# Side-chain substitutions in a minibinder against a bacterial transglycosylase SLT domain-containing protein

Target sequence: MEAQPEAEQEPELLYDVPMSDELQRYIREQAERQDVPFEIALAVIERESSYQPDAVSDTGDFGLMQINICNHRWLYEELGITDVMDPEQNIEAGLYILGQAFQKYDDPDKALMAYNMGDSGMKSAWSKGQHSSKYSRAVIETAQALKRKEH

Starting minibinder: MPSLSPANRTPEDERLIDRAFDLQERLFGPAREDENRRIAEELFGAEGAYGAAAAAVVRIPLRSEENLEILVRFLERLNELFEEARRR

Co-folded model of the target and the binder:
């Protein structure tokens, strides 16, 4: 008698971070859309806002992924973003920006530096021999630590 | 109130949205950040006033025609105060 194979099950990958499972699933969905590793997305959020959706910097950075006010016009035009303080809109915008950096730059440090300080800032640092930053190293280390917990 | 979704936006809505972003760039864009930070501290008598003003703007989302009108009026008034202070 031949047994029927059970349907293959993909386990849901969620980490123990201070946010709702629902929001974490949304982050994973947006990271997949933008071809950003899920652990990198979480590490960026941790570094940028400590998971605080209402975080505001003195330099006009807002929400979970610290979206700068200078991006609001083009984010509205390209993505229809109307409220960067809304957690889901912030994540959509931030992962779109981060995804473009990773698509443009093969080096993860370079991409993360571009996200943190802008293209011009990263290119300036890079031309001066700065091929990583405290920010990029911290994000990568946090993402690696998350992946080790997966197992 | 009608939403500002792409299907519902009128040409007047688009003009007001464009004006709001133009004013946001004038007030909070990088070109004048240092000057406008100093002006904000002078106008409101508090360290961090610039960041607080930026936060107030962002908390008026572009979700309705009513919010858009409020945002534009707020930005226009804020810009007038900054320009007046700059001329002093």
């Amino acid at each position: 008698m031949e047994a029927q194979p059970e349907a293959e099950q993909e386990p849901e990958l969620l980490y123990d971070v201070p946010m709702s499972d629902e929001l974490q699933r949304y982050i994973r969905e947006q990271a997949e859309r933008q071809d950003v590793p899920f652990e990198i997305a979480l590490a960026v959020i941790e570094r940028e806002s400590s998971y605080q959706p209402d975080a505001v910097s003195d330099t006009g950075d807002f929400g979970l992924m610290q979206i700068n006010i200078c991006n609001h016009r083009w984010l509205y035009e390209e993505l229809g973003i109307t409220d960067v303080m809304d957690p889901e809109q912030n994540i959509e915008a931030g992962l779109y920006i981060l995804g473009q950096a990773f698509q443009k730059y093969d080096d993860p440090d370079k991409a993360l530096m571009a996200y943190n300080m802008g293209d011009s800032g990263m290119k300036s640092a890079w031309s001066k021999g700065q091929h990583s930053s405290k920010y990029s190293r911290a994000v990568i280390e946090t993402a690696q630590a998350l992946k080790r917990k997966e197992h | 109130m009608p939403s500002l979704s792409p299907a519902n936006r009128t040409p007047e809505d688009e003009r007001l949205i464009d004006r709001a972003f133009d004013l946001q760039e004038r007030l909070f864009g990088p070109a004048r950040e240092d000057e406008n930070r100093r002006i904000a501290e002078e106008l409101f008598g508090a360290e961090g006033a610039y960041g607080a003003a930026a936060a107030a703007v962002v908390r008026i989302p572009l979700r309705s025609e009513e919010n858009l009108e409020i945002l534009v009026r707020f930005l226009e008034r804020l810009n007038e105060l900054f320009e007046e202070a700059r001329r002093r």

All structures here are models, and every effect on binding is a computed estimate that has not been tested by experiment.

## The hydrophobic contacts and the loop after helix 3

The first round places methionine at the binder's Leu62, a loop residue that packs against the target's Tyr76 and Thr82 and forms a main-chain hydrogen bond with Thr82. For this binder, the substitution is predicted to hinder binding, so the starting design remains the parent, the best design so far. Methionine only grazes Thr82, perhaps because its flexible chain holds the loop less firmly against the target.

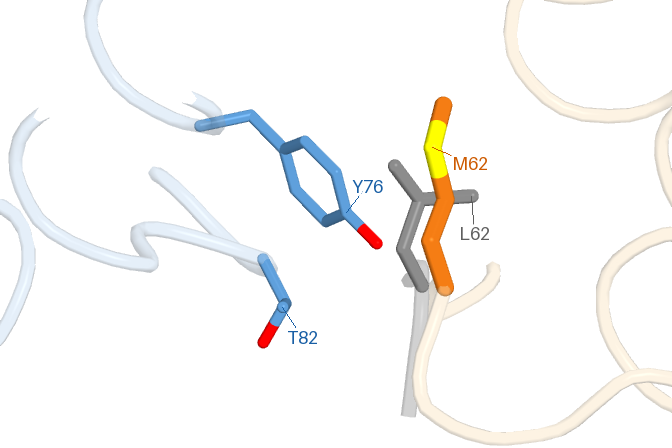
Methionine in place of Leu62 beside the target's Tyr76 and Thr82, with the old side chain gray, the new one orange and target residues blue. In every panel, a dashed line is a polar contact in that particular model; the text counts only contacts that most of the models share.

The next round tests phenylalanine in place of Val58, which projects from binder helix 3 onto the target's Phe62, His72 and Met85. Predicted engagement of the target wanes sharply, and the parent is kept. The model finds no reliable bound arrangement, plausibly because a space that fits valine cannot take an aromatic ring.

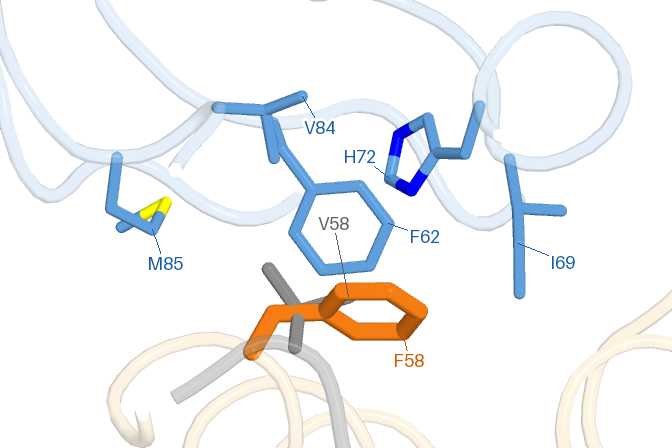
Phenylalanine in place of Val58, with the target's Phe62, Ile69, His72, Val84 and Met85.

Consider proline in place of Phe28, a residue of binder helix 1 that rests on the target's Ile69. It greatly worsens predicted binding and is discarded. The binder can no longer be placed with confidence. Proline both removes a broad hydrophobic surface and lacks the amide hydrogen that a helix uses, and either could be responsible.

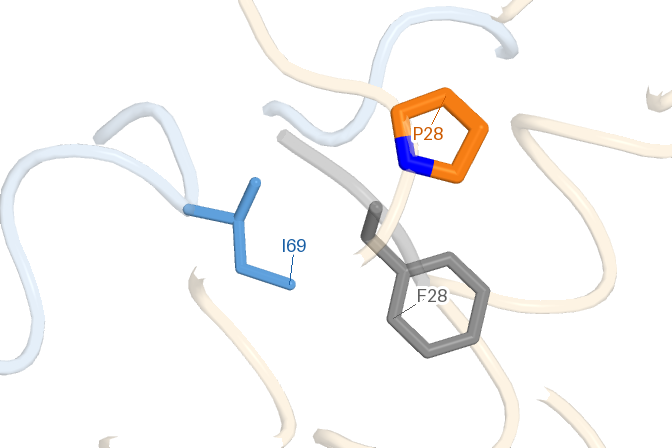
Proline in place of Phe28, with the target's Ile69.

Tyrosine then replaces the binder's Pro61, a loop residue lying against the target's Asp83. In the model, this mutant looks like a step backward and is dropped. Tyrosine makes no lasting contact, while neighboring Leu62 loses its packing on Tyr76 and its hydrogen bond to Thr82. Proline's rigidity probably helps shape this loop.

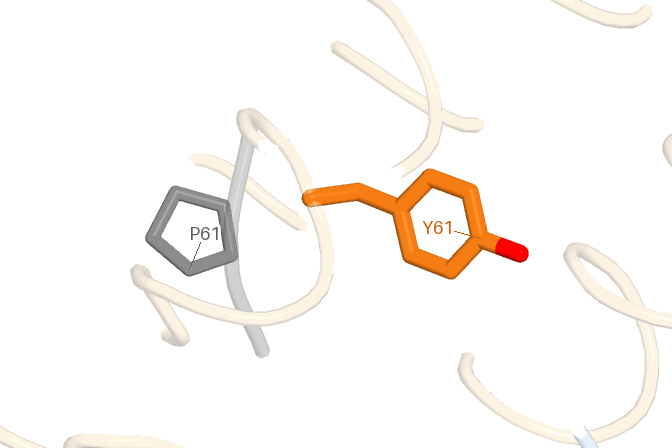
Tyrosine in place of Pro61, with the old binder laid onto the new pose and no target residue near enough to draw.

Histidine is next tried in place of Phe21, whose ring extends from binder helix 1 across the target's His72, Arg73 and Tyr76. The binder bearing it is predicted to fall far short of the parent, which stands. No dependable complex emerges, suggesting that a smaller, more polar ring cannot cover this patch adequately.

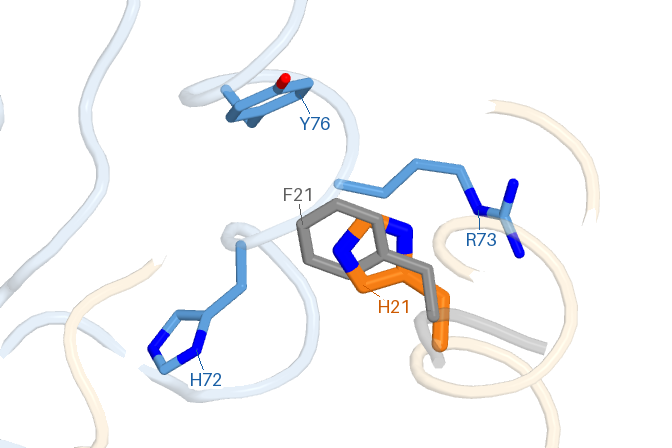
Histidine in place of Phe21, with the target's His72, Arg73 and Tyr76.

Another round puts glutamine in place of the binder's Leu62, the contact with the target's Tyr76 and Thr82. The substitution is computed to be roughly binding-neutral and is not adopted. Glutamine packs on Thr82 and hydrogen-bonds to it, but the binder shifts. Binder Ala54 reaches the target's Phe62 and binder Arg59 reaches Asp83, while Val58 leaves Met85 and Pro61 leaves Asp83. Binder Arg37 trades its hydrogen bond to the target's Asp58 for packing. These gains and losses appear to cancel.

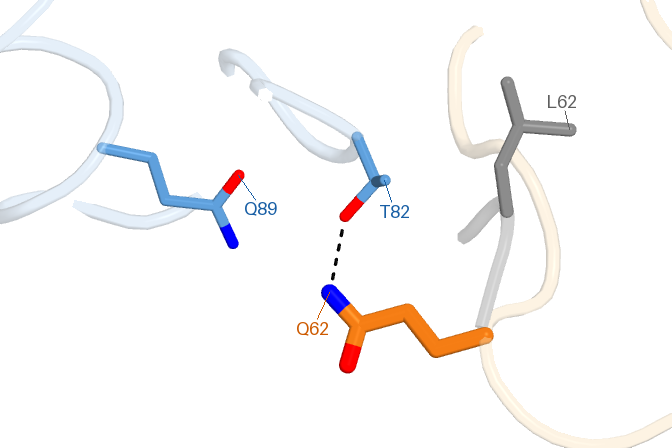
Glutamine in place of Leu62, with the target's Thr82 and Gln89 and the old binder laid onto the new pose.

## The loops and helix 1

Lysine is introduced in place of Pro30, which lies in the loop after binder helix 1 and has no persistent target contact. Predicted engagement intensifies, and this variant becomes the parent. Lys30 packs against the target's Cys70, and binder Glu25 gains a salt bridge to Arg73. Lysine's long aliphatic stem probably supplies reach, while removing proline may let the nearby helix settle differently.

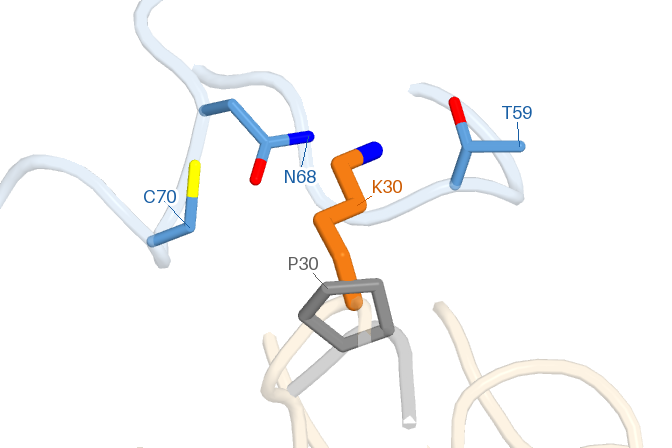
Lysine in place of Pro30, with the target's Thr59, Asn68 and Cys70.

Consider now serine in place of the binder's Leu62, which in this parent packs on the target's Thr82. It tends to worsen modeled binding and is set aside. Serine holds no stable contact, and the binder moves, losing interactions that include Glu25 with the target's Arg73 and Phe28 with Ile69. Binder Glu14 also approaches the like-charged target Glu77. Together with methionine and glutamine, this suggests that position 62 must sit firmly against Thr82, although it need not be hydrophobic.

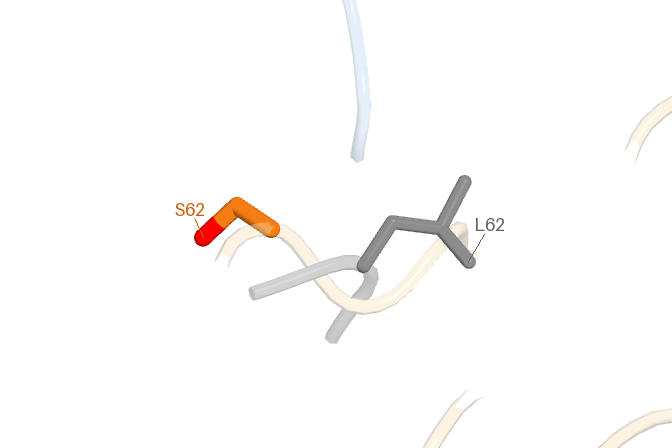
Serine in place of Leu62, with the old binder laid onto the new pose and no target residue near enough to draw.

Aspartate then replaces Ser3, in the binder's N-terminal loop and without a regular target contact. The predicted effect is negligible, and serine stays. Binder Arg63 gains packing on the target's Asp83, but the aspartate itself engages nothing, which probably explains why its charge matters little.

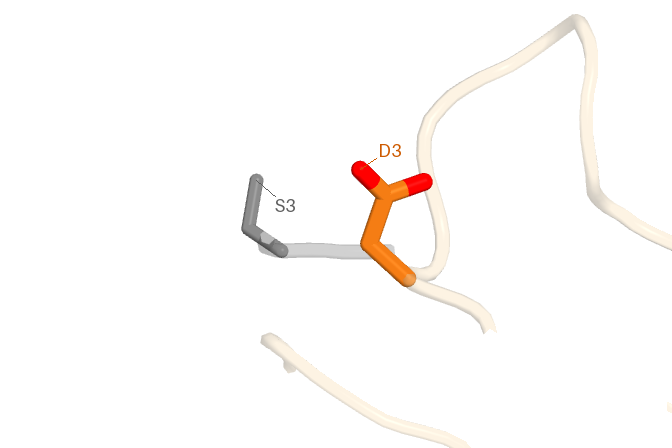
Aspartate in place of Ser3, with no target residue near enough to draw.

The following round sets glutamate in place of Asp18, which forms a salt bridge from binder helix 1 to the target's Arg73. This binder is predicted to perform like the parent and does not replace it. The bridge survives, but the longer side chain also brings its charge near the target's Glu77, possibly offsetting any benefit of extra reach.

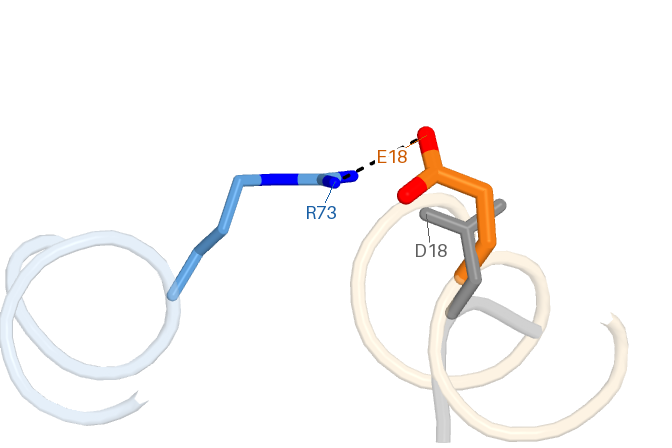
Glutamate in place of Asp18, with the target's Arg73.

Tyrosine in place of the binder's Pro61 is revisited in the Lys30 parent, where the proline only brushes the target's Asp83. It again hinders predicted binding and is rejected. The ring skims Tyr76 and Thr82, while binder Glu25 loses Arg73, Val58 loses Met85, and Asp18 nears the target's Glu77. Since proline contributes so little direct contact here, loop shape is again the likelier explanation.

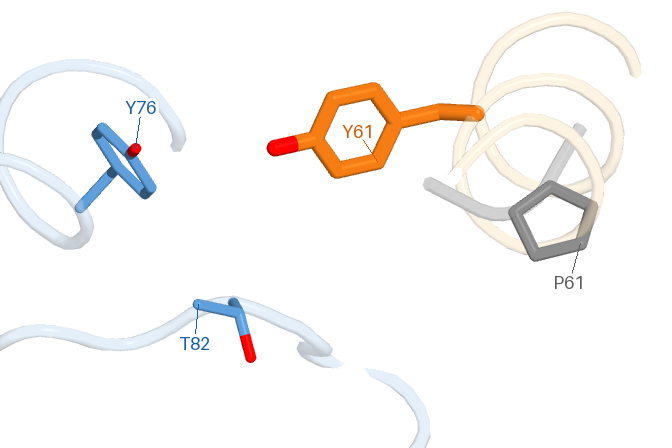
Tyrosine in place of Pro61, with the target's Tyr76 and Thr82 and the old binder laid onto the new pose.

## Helix 4 and the loop leading into it

Leucine is substituted for Phe74, a residue of binder helix 4 with no sustained target contact. Computed engagement strengthens, and Leu74 joins Lys30 in the parent. Leucine makes no such contact either, so the interface does not explain the gain. Better packing within the binder is one possibility.

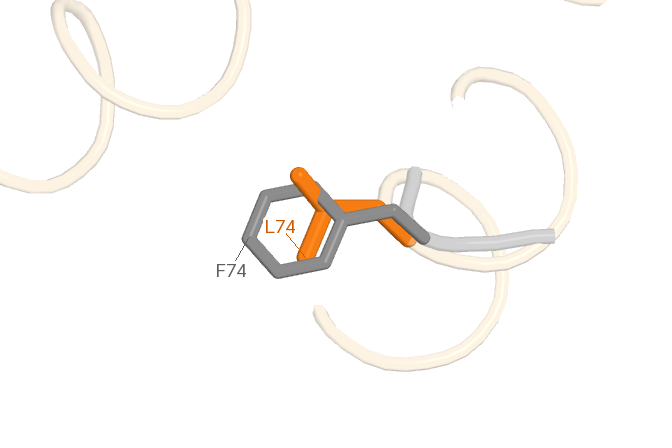
Leucine in place of Phe74, with no target residue near enough to draw.

Next comes glutamine in place of Glu65, also in binder helix 4 and also without a stable target partner. It tends to leave predicted binding alone, and the parent is unchanged. Glutamine finds no partner either, so this charge seems dispensable.

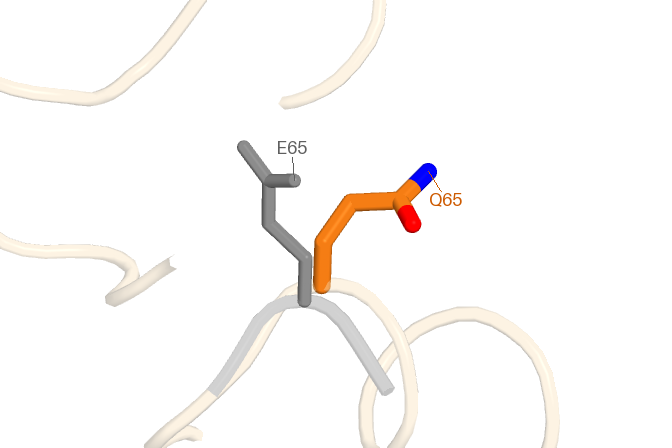
Glutamine in place of Glu65, with no target residue near enough to draw.

Proline then takes the place of the binder's Arg63, a loop residue salt-bridged to the target's Asp83. The mutant looks like a large step backward in the model and is abandoned. The bridge disappears, and farther away binder Gln24 loses the target's Ile69 and His72, while Glu25 loses Arg73. Both the missing charge and a constrained backbone may contribute, and this round cannot separate them.

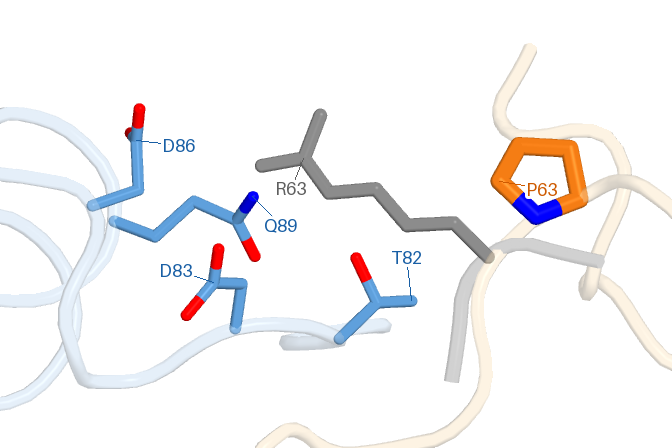
Proline in place of Arg63, with the target's Thr82, Asp83, Asp86 and Gln89.

## Helix 1 and the N-terminal loop

Glutamine is tested in place of Asp13, which sits in binder helix 1 without holding any target contact. The binder bearing it is predicted to outperform the parent and succeeds it. Gln13 does not engage the target, but the binder's N-terminal loop now meets the target's Tyr76 through a main-chain hydrogen bond from Leu4 and packing by Pro6. Binder Gln24 gives up its hydrogen bond to His72. The benefit is probably indirect, arising from the repositioned loop.

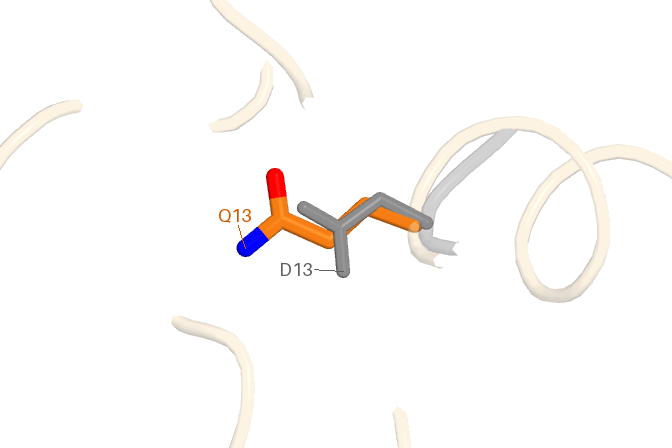
Glutamine in place of Asp13, with no target residue near enough to draw.

A further round puts histidine in place of the binder's Phe28, which covers the target's Ile69. The substitution is predicted to hinder binding severely, and phenylalanine is retained. Histidine still packs on Ile69; binder Ala55 loses the target's Phe62, while binder Glu33 and Arg59 pick up Thr59 and Met85. Taken with the proline result, this suggests that touching Ile69 is insufficient and that a large nonpolar surface is needed.

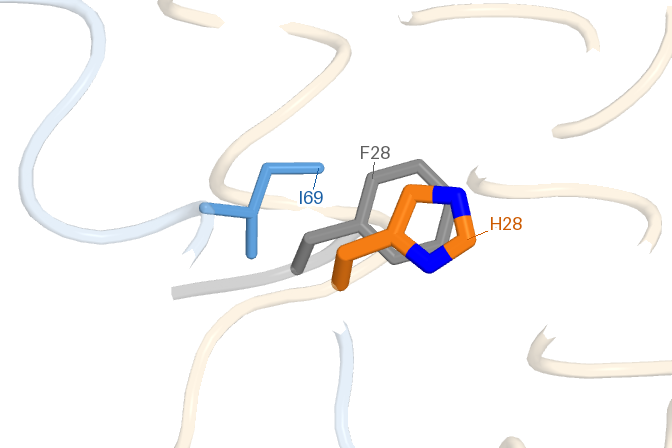
Histidine in place of Phe28, with the target's Ile69.

Tyrosine is then placed at Ser5, in the binder's N-terminal loop, where serine lightly touches the target's Tyr76 and Thr82. Predicted engagement falls steeply, and the parent is kept. Tyrosine merely grazes Tyr76. The contacts do not account for so large a loss, though the bulky ring may disturb the loop.

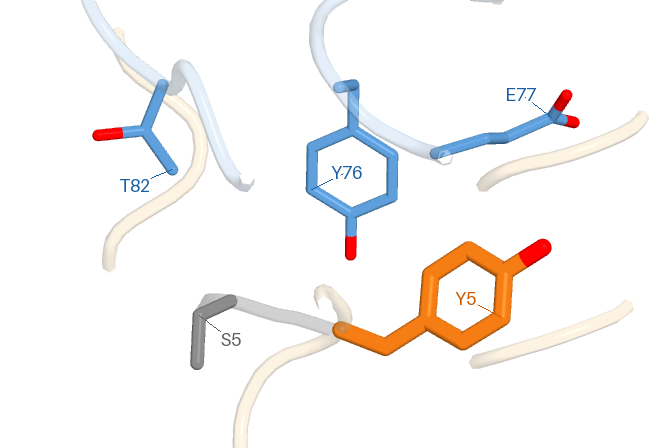
Tyrosine in place of Ser5, with the target's Tyr76, Glu77 and Thr82.

## What the predictions favor at this site

The best design carries Gln13, Lys30 and Leu74. It is predicted to bind far better than the starting design, and its interface is modeled with confidence.

Final minibinder: MPSLSPANRTPEQERLIDRAFDLQERLFGKAREDENRRIAEELFGAEGAYGAAAAAVVRIPLRSEENLEILVRLLERLNELFEEARRR

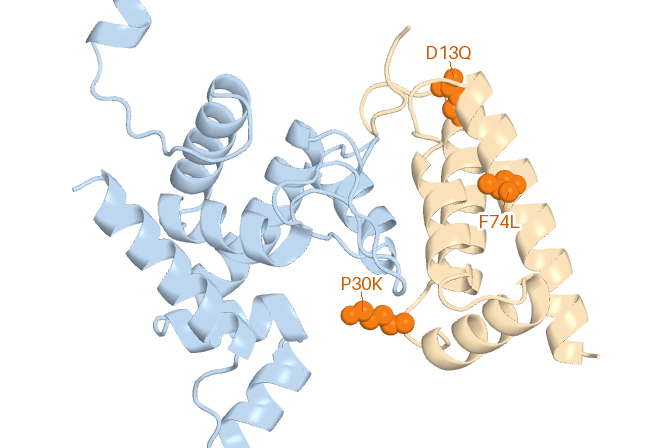
The final complex, with the target pale blue, the binder pale orange and the side chains that differ from the start as orange spheres.

The predictions favor a well-fitted hydrophobic center: binder Phe21 across the target's His72, Arg73 and Tyr76, Phe28 on Ile69, and a compact Val58 among Phe62, Ile69, His72 and Met85. Around it, they favor acidic side chains at binder positions 18, 22 and 25 facing the target's Arg73, and arginine at 63 facing Asp83. Binder Pro61 and Leu62 appear to hold their loop against Thr82 and Asp83, with glutamine tolerated at 62. At the margins, binder Lys30 reaches Cys70, while Gln13 and Leu74 seem to help indirectly.

The models argue against histidine at binder positions 21 and 28, bulky rings at 5, 58 and 61, proline at 28 and 63, and methionine or serine at 62. Acidic side chains are probably best directed toward the target's Arg73 and kept clear of its Glu77.